Q: What is the target, and where does the binder sit on it? These are the starting sequences.

Target: MPAPAPERRQVWQAMSALYLDTDIDNEVLSRVAEELARSPYPLDELQRILRQEVHPVLVANLYSVAPVWDGFDPRWLEEAITAHLRRPWPMRWWRGRAMRSHAVILWHRLIRRIAAARRRLNHAHAHAH

Starting minibinder, 63 residues: MSKYKLSKRVENIRRLFKEVLGKEEMEKIEKLAEKKAKNEEEFAFFLLIFMDAYYEAKERRKQ

Co-folded model of the target and the binder:
Amino acid sequence: MPAPAPERRQVWQAMSALYLDTDIDNEVLSRVAEELARSPYPLDELQRILRQEVHPVLVANLYSVAPVWDGFDPRWLEEAITAHLRRPWPMRWWRGRAMRSHAVILWHRLIRRIAAARRRLNHAHAHAH
Amino acid sequence: MSKYKLSKRVENIRRLFKEVLGKEEMEKIEKLAEKKAKNEEEFAFFLLIFMDAYYEAKERRKQ
């Protein structure tokens, strides 16, 4: 399989902030949403990336005793997600089911912020000319 | 009022679930998790599992 696009790796890193052992407040949600807004992916693909790529990998860390508070290592994150995606479909599906409601709730907190940030970016671009 | 301390990571999740489940259901979930847990790690584990299950059940009743 080809290496993941840099834009997809950037989305993975941005979403990973929501799984850190630090306070996740409205400022963090807005910052993550702004990063996601700059990505080339439509909202439904961003939702799929969260549910199917990031959450299944990082949900396991919710049960870990080794907290991550200053950021997930980018190389580790890429390797872990890539390894997950190479798993057979039934295992990928099963791993994605753990704490699924958390991913749903996170997405509900992000979707309006992403859309609003994209409208601002599109508005600013139109007014540049 | 749980006697167990939660990590910041789990606290963030608890806050999000409390907003959607409400105080009453959250207190029931915490009591159940505390009853089953033998230590802080088990409390966090059961709390996470129960919050997830209660949310799914609540969402199904809406549909």

A: The target is a DUF7079 domain-containing protein from Xanthomonadaceae. Its site comprises an acidic loop around Asp21, a stretch including Leu62 and Tyr63, and a mostly helical segment from Arg97 to Arg109. The binder meets it with helices 1 and 3. All structures and binding outcomes here are computed predictions, with no affinity measurements behind them.

Q: Round 1 makes two substitutions in the binder, Arg9Lys and Glu19Gln. What happens?

A: The pair is predicted to be neutral, so the starting design stays. Both sit in helix 1. Lys9, like arginine, reaches the target's Asp21, Asn61 and Leu62; it adds a salt bridge to Asp21 and trades a hydrogen bond to the Asn61 backbone for one to Ala66. Gln19 replaces a salt bridge to target Arg109 with a hydrogen bond. These changes may be small or may cancel.

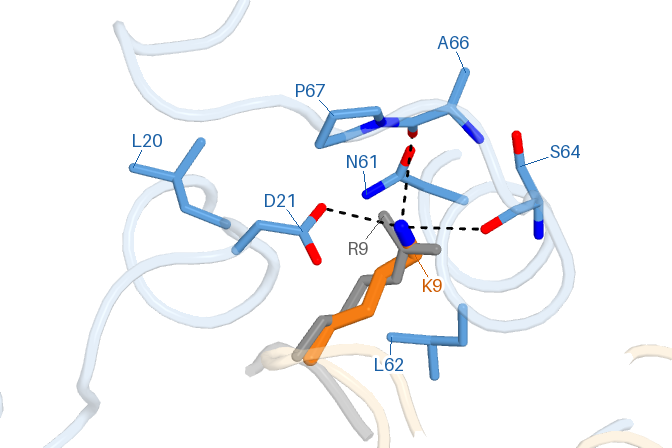
Binder Arg9Lys is shown with the old side chain gray, the new one orange, and target residues including Asp21, Asn61 and Leu62 blue. Throughout, dashed lines are the polar contacts of just the one model drawn; the text follows the consensus of the predictions, so the two can differ.

Q: What about Phe43Tyr in round 2?

A: It ranks about the same and is not kept. The substitution adds a hydroxyl in helix 3, where neither ring makes lasting contact with the target.

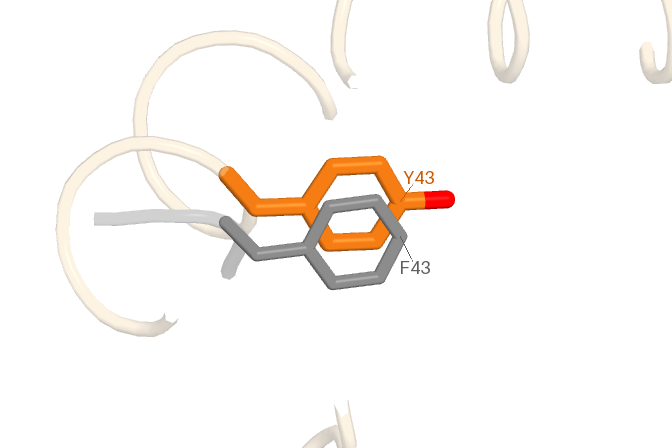
Binder Phe43Tyr is shown, with no target residue near enough to draw.

Q: And Lys62Leu in round 3?

A: It is predicted to be harmless, but is not adopted. Neither side chain engages the target from this end of helix 3. Contacts shift elsewhere, with binder Leu48 reaching target Leu62 and binder Lys8 losing a backbone hydrogen bond, to no evident net effect.

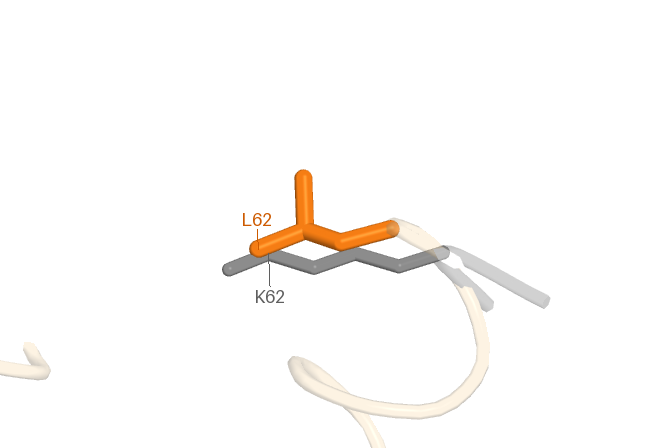
Binder Lys62Leu appears without any target residue in range.

Q: Round 4 tries Tyr55Glu. How does it fare?

A: The variant is expected to be a weaker binder and is dropped. Tyr55, in helix 3, rests against the target's Ser101, Val104 and Ile105. A charged glutamate probably suits that largely nonpolar patch poorly, though the variant cannot be placed reliably, so its contacts are unknown.

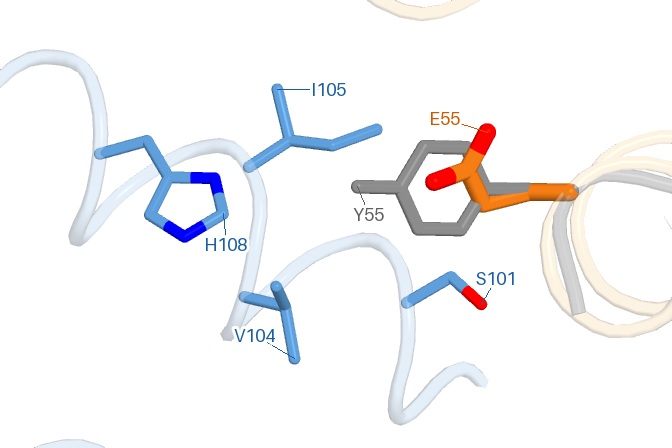
Binder Tyr55Glu is laid onto the earlier design's pose beside target Ser101, Val104, Ile105 and His108.

Q: What does Phe17His do in round 5?

A: It ranks far higher and becomes the best design so far. In helix 1, Phe17 lies against the target's Met99, Ser101, His102 and Ile105. Histidine gives up Met99, keeps the others and hydrogen bonds to Ser101. A ring that both fills the space and pairs with the serine hydroxyl plausibly explains the gain. Nearby, binder Asp52 loses the bond from its own backbone to target Ser101 and gains one to the Met99 backbone.

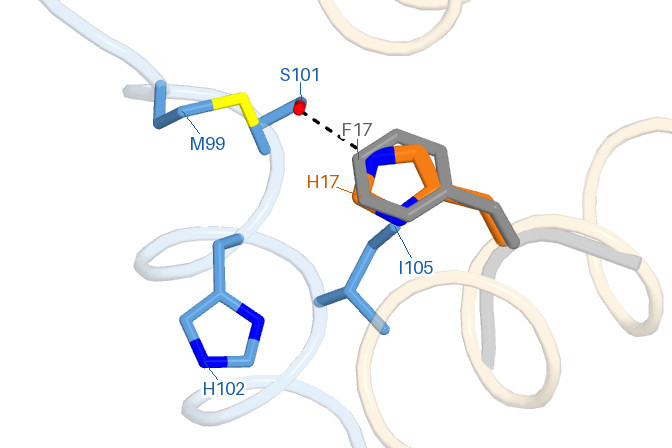
Binder Phe17His is shown among target Met99, Ser101, His102 and Ile105.

Q: Round 6 brings Ser7Pro. What is its effect?

A: The predicted effect is neutral, and serine stays. Either residue only grazes target Asp21 from the loop before helix 1, which seems to tolerate proline's rigidity.

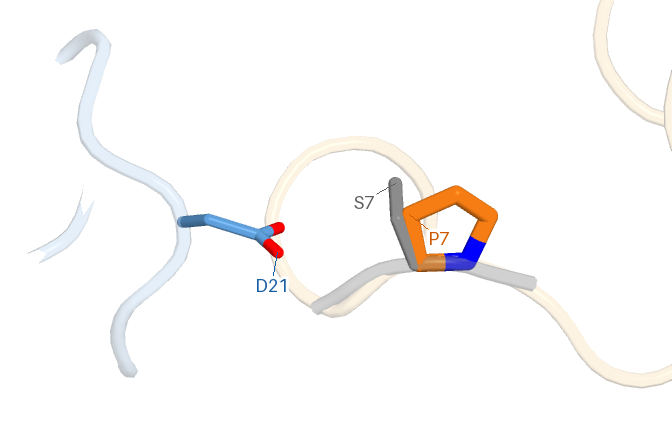
Binder Ser7Pro is shown near target Asp21.

Q: How do Arg9Lys and His17Phe do together in round 7?

A: They rank far lower and are discarded. Lys9 preserves arginine's contacts, including the salt bridge to target Asp21, while Phe17 loses the hydrogen bond to target Ser101. Position 17 is the likelier cause, since that substitution reverses round 5.

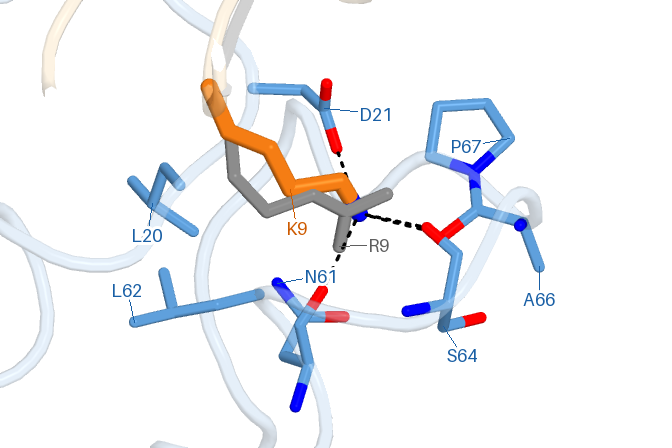
Binder Arg9Lys is shown with target Asp21, Asn61, Leu62, Ser64 and Ala66.

Q: And His17Phe with Lys28Glu in round 8?

A: This pair is predicted to be strongly deleterious, so neither is kept. Position 28, in helix 2, has no stable target contact with either charge. Phe17 regains target Met99 but cannot hydrogen bond to Ser101, which again looks like the main cost. Binder Asp52 also loses its bonds to the target backbone at Met99 and Arg100.

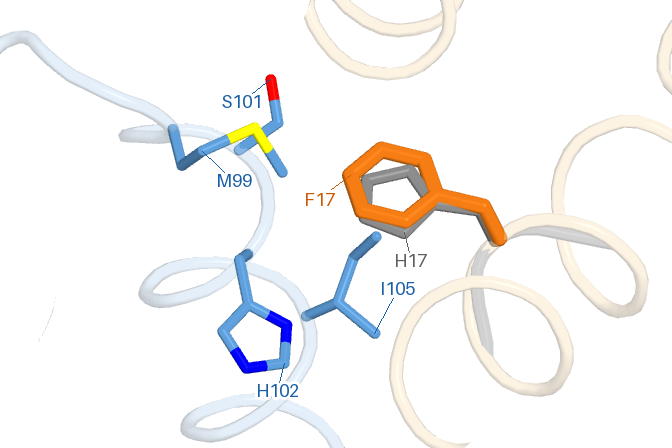
Binder His17Phe is shown against target Met99, Ser101, His102 and Ile105.

Q: What comes of Asp52Ser in round 9?

A: The predicted effect is negative, and aspartate stays. From helix 3, Asp52 hydrogen bonds to the target backbone at Met99, Arg100 and Ser101, and to the Ser101 side chain. Serine retains the side-chain bond and still touches Met99, but loses the backbone bonds. A carboxylate suits the exposed amide groups at the start of a helix, and serine is probably too short to replace it.

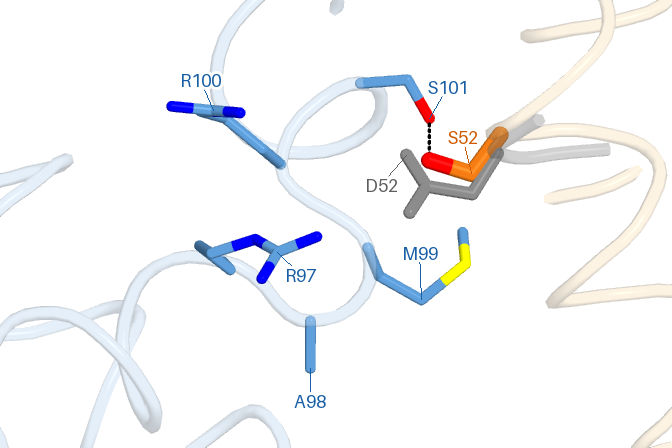
Binder Asp52Ser is shown beside the target stretch from Arg97 to Ser101.

Q: Round 10 is Ile49Gln. How does it compare?

A: It is expected to be a stronger binder and is now the best design so far. Ile49, in helix 3, only brushes target Tyr63, whereas glutamine hydrogen bonds to it. The longer, polar side chain apparently makes use of a partner that isoleucine cannot, even though binder Asp52 loses its bond to the target's Met99 backbone.

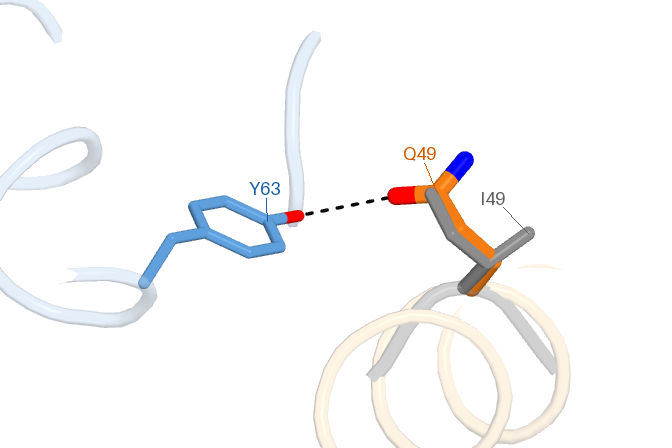
Binder Ile49Gln is shown next to target Tyr63.

Q: What does His17Phe do alone in round 11?

A: It ranks far lower, so histidine remains. The phenyl ring touches target Met99 as well as histidine's neighbors, but the hydrogen bond to target Ser101 disappears. With no accompanying substitution, the drop belongs to position 17.

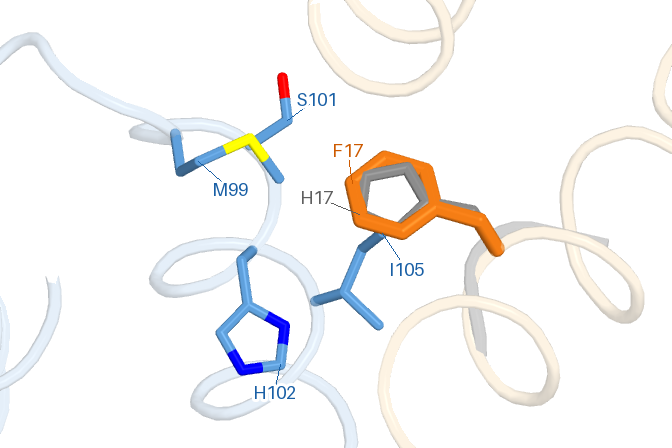
Target Met99, Ser101, His102 and Ile105 surround binder His17Phe.

Q: And Glu19Arg in round 12?

A: It is predicted to be harmful and is set aside. Glu19 forms a salt bridge with target Arg109. Arginine still touches that residue but puts two positive charges close together. Since uncharged glutamine is tolerated within the round 1 pair, repulsion may matter more than the lost bridge.

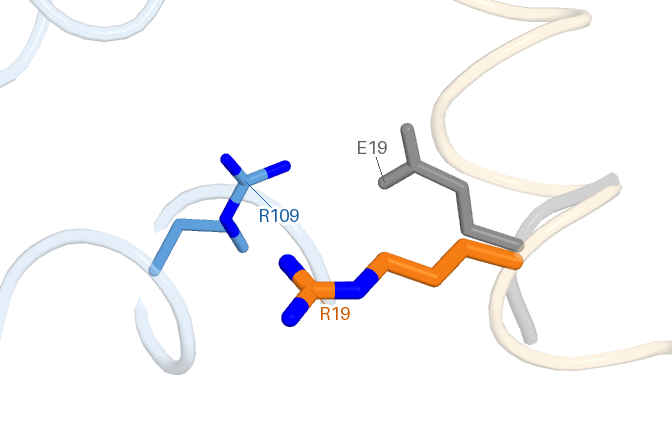
Binder Glu19Arg is shown opposite target Arg109.

Q: Round 13 combines Ile13Val and Lys28Glu. What is the result?

A: The combination ranks higher, and both substitutions join the best design so far. Val13, in helix 1, is smaller than isoleucine but nestles against the same target residues, Leu62 and His102. Glu28 reverses a charge away from the interface. The contacts do not explain the gain, and neither substitution can be credited alone.

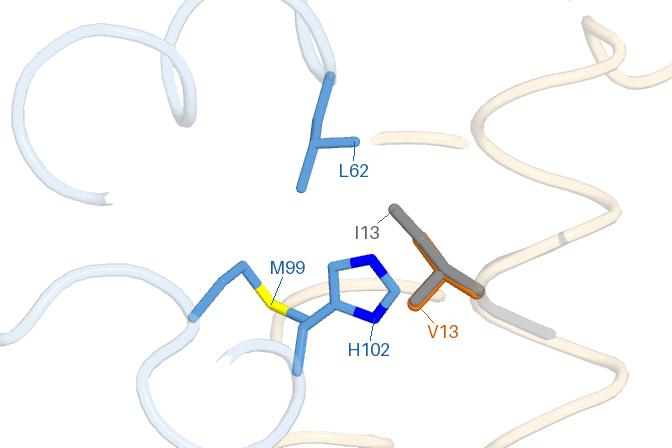
Binder Ile13Val is shown with target Leu62, Met99 and His102.

Q: How does His17Phe fare on this background, in round 14?

A: The predicted effect is strongly negative, and His17 stays. Once more the ring gains contact with target Met99 and forfeits the bond to Ser101. Binder Asn12 also loses its hydrogen bond to the target's Ile24 backbone.

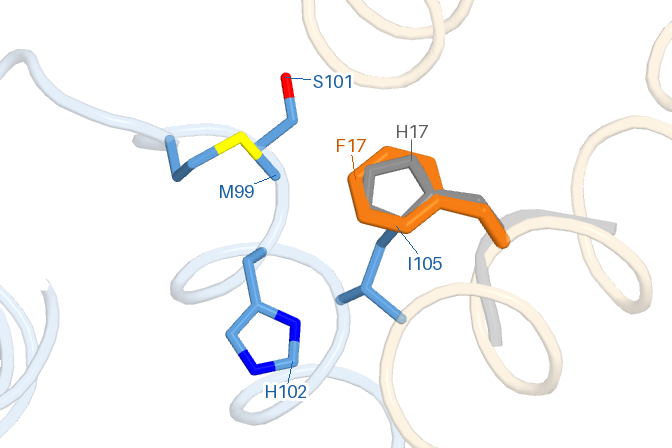
Binder His17Phe appears alongside target Met99, Ser101, His102 and Ile105.

Q: What about Ser7Lys and Asp52Tyr in round 15?

A: This variant is expected to be a much weaker binder and is rejected. Ser7 lies at the fringe, by target Asp21, while Asp52 bonds to target Arg100 and Ser101. A bulky tyrosine could disrupt those bonds, but the variant's placement is too uncertain to give new contacts, and the two substitutions cannot be separated.

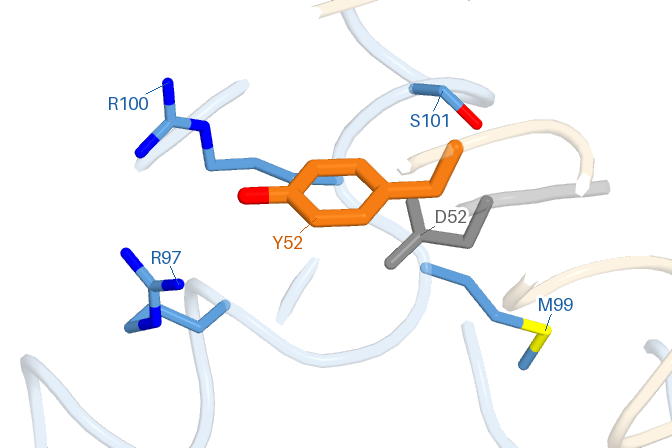
Binder Asp52Tyr is shown with target Arg97, Met99, Arg100 and Ser101.

Q: Round 16 pairs His17Phe with Arg61Ala. What follows?

A: The pair is predicted to be very harmful and is not carried forward. Position 61, late in helix 3, has no persistent target partner before or after. Phe17 again lacks the bond to target Ser101, and the drop resembles that from His17Phe alone.

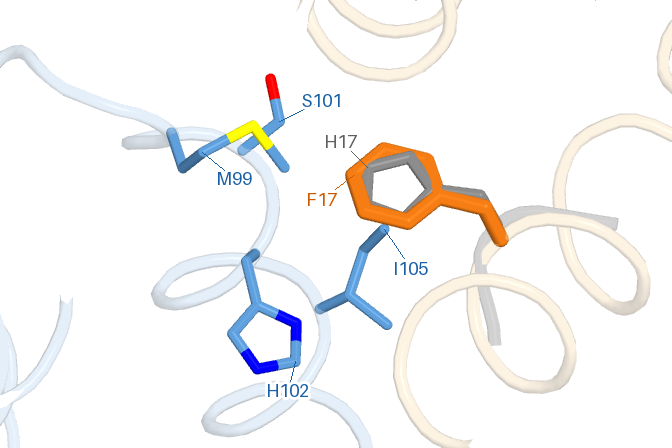
Binder His17Phe is drawn near target Met99, Ser101, His102 and Ile105.

Q: And Met1Gln in round 17?

A: The ranking is essentially unchanged, so methionine stays. Neither the nonpolar residue nor its polar replacement holds on to the target from the binder's opening loop.

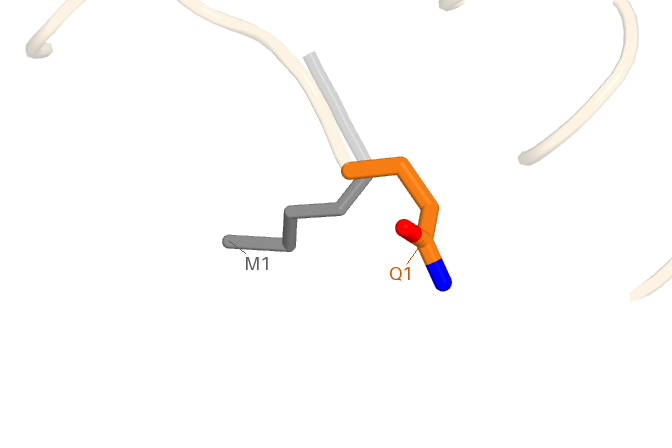
Binder Met1Gln is shown, with the target too distant to draw.

Q: What do Arg9Lys and Leu48Ala do in round 18?

A: Together they rank lower and are not retained. Lys9 keeps arginine's partners and adds target Leu62. In helix 3, Ala48 still touches target Tyr63 and Met99 but no longer reaches Leu62, and binder Gln49 loses its bond to target Tyr63. Lost nonpolar bulk at position 48 is a plausible cause, though neither substitution is tested alone.

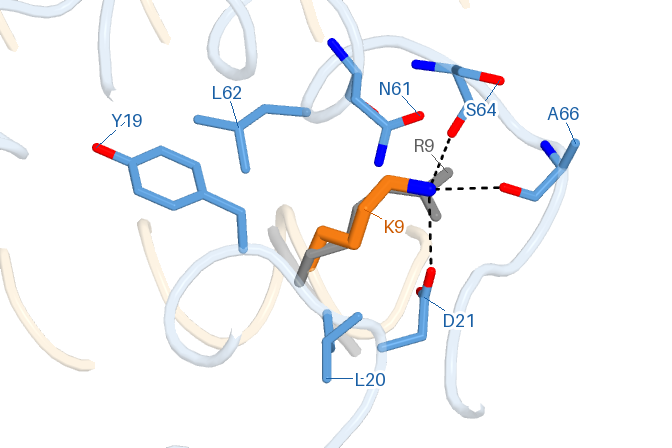
Binder Arg9Lys is shown among target residues including Asp21, Asn61, Leu62 and Ser64.

Q: Which design is best overall?

A: The round 13 design, carrying Ile13Val, Phe17His, Lys28Glu and Ile49Gln. It ranks far higher than the start, and its interface is predicted with confidence.

Its sequence: MSKYKLSKRVENVRRLHKEVLGKEEMEEIEKLAEKKAKNEEEFAFFLLQFMDAYYEAKERRKQ

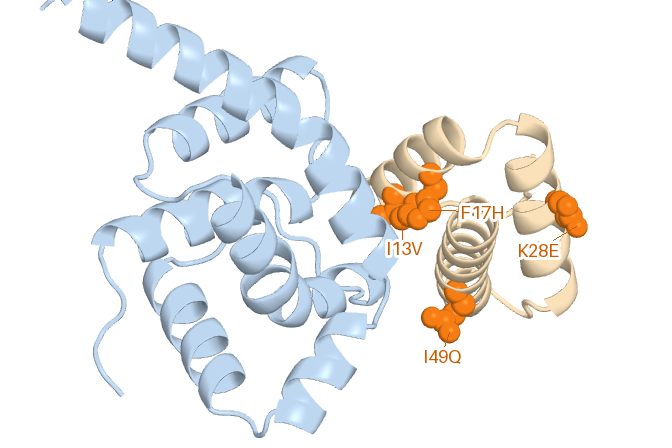
The final complex is shown with the target pale blue, the binder pale orange, and side chains that differ from the start as orange spheres.

Q: So what does this target want from a binder?

A: The predictions favor well-placed polar groups beside nonpolar contacts. The clearest preference is histidine at binder position 17, bonding to target Ser101. The binder's Asp52 engages that same serine and the adjoining backbone, while its Gln49 supplies an amide for target Tyr63.

Around these, the modelled interface uses binder Tyr55 to cover target Val104 and Ile105, binder Leu48 to span target Leu62, Tyr63 and Met99, and a branched nonpolar residue at binder position 13 against target Leu62 and His102. Charges are complementary: the binder's Lys8 and Arg9 face the target's Asp23 and Asp21, and its Glu19 faces target Arg109.

The predictions disfavor phenylalanine at binder position 17 most consistently, along with arginine at 19, serine at 52 and glutamate at 55. Tyrosine at 52 and alanine at 48 also look worth avoiding, though that evidence comes only from paired substitutions.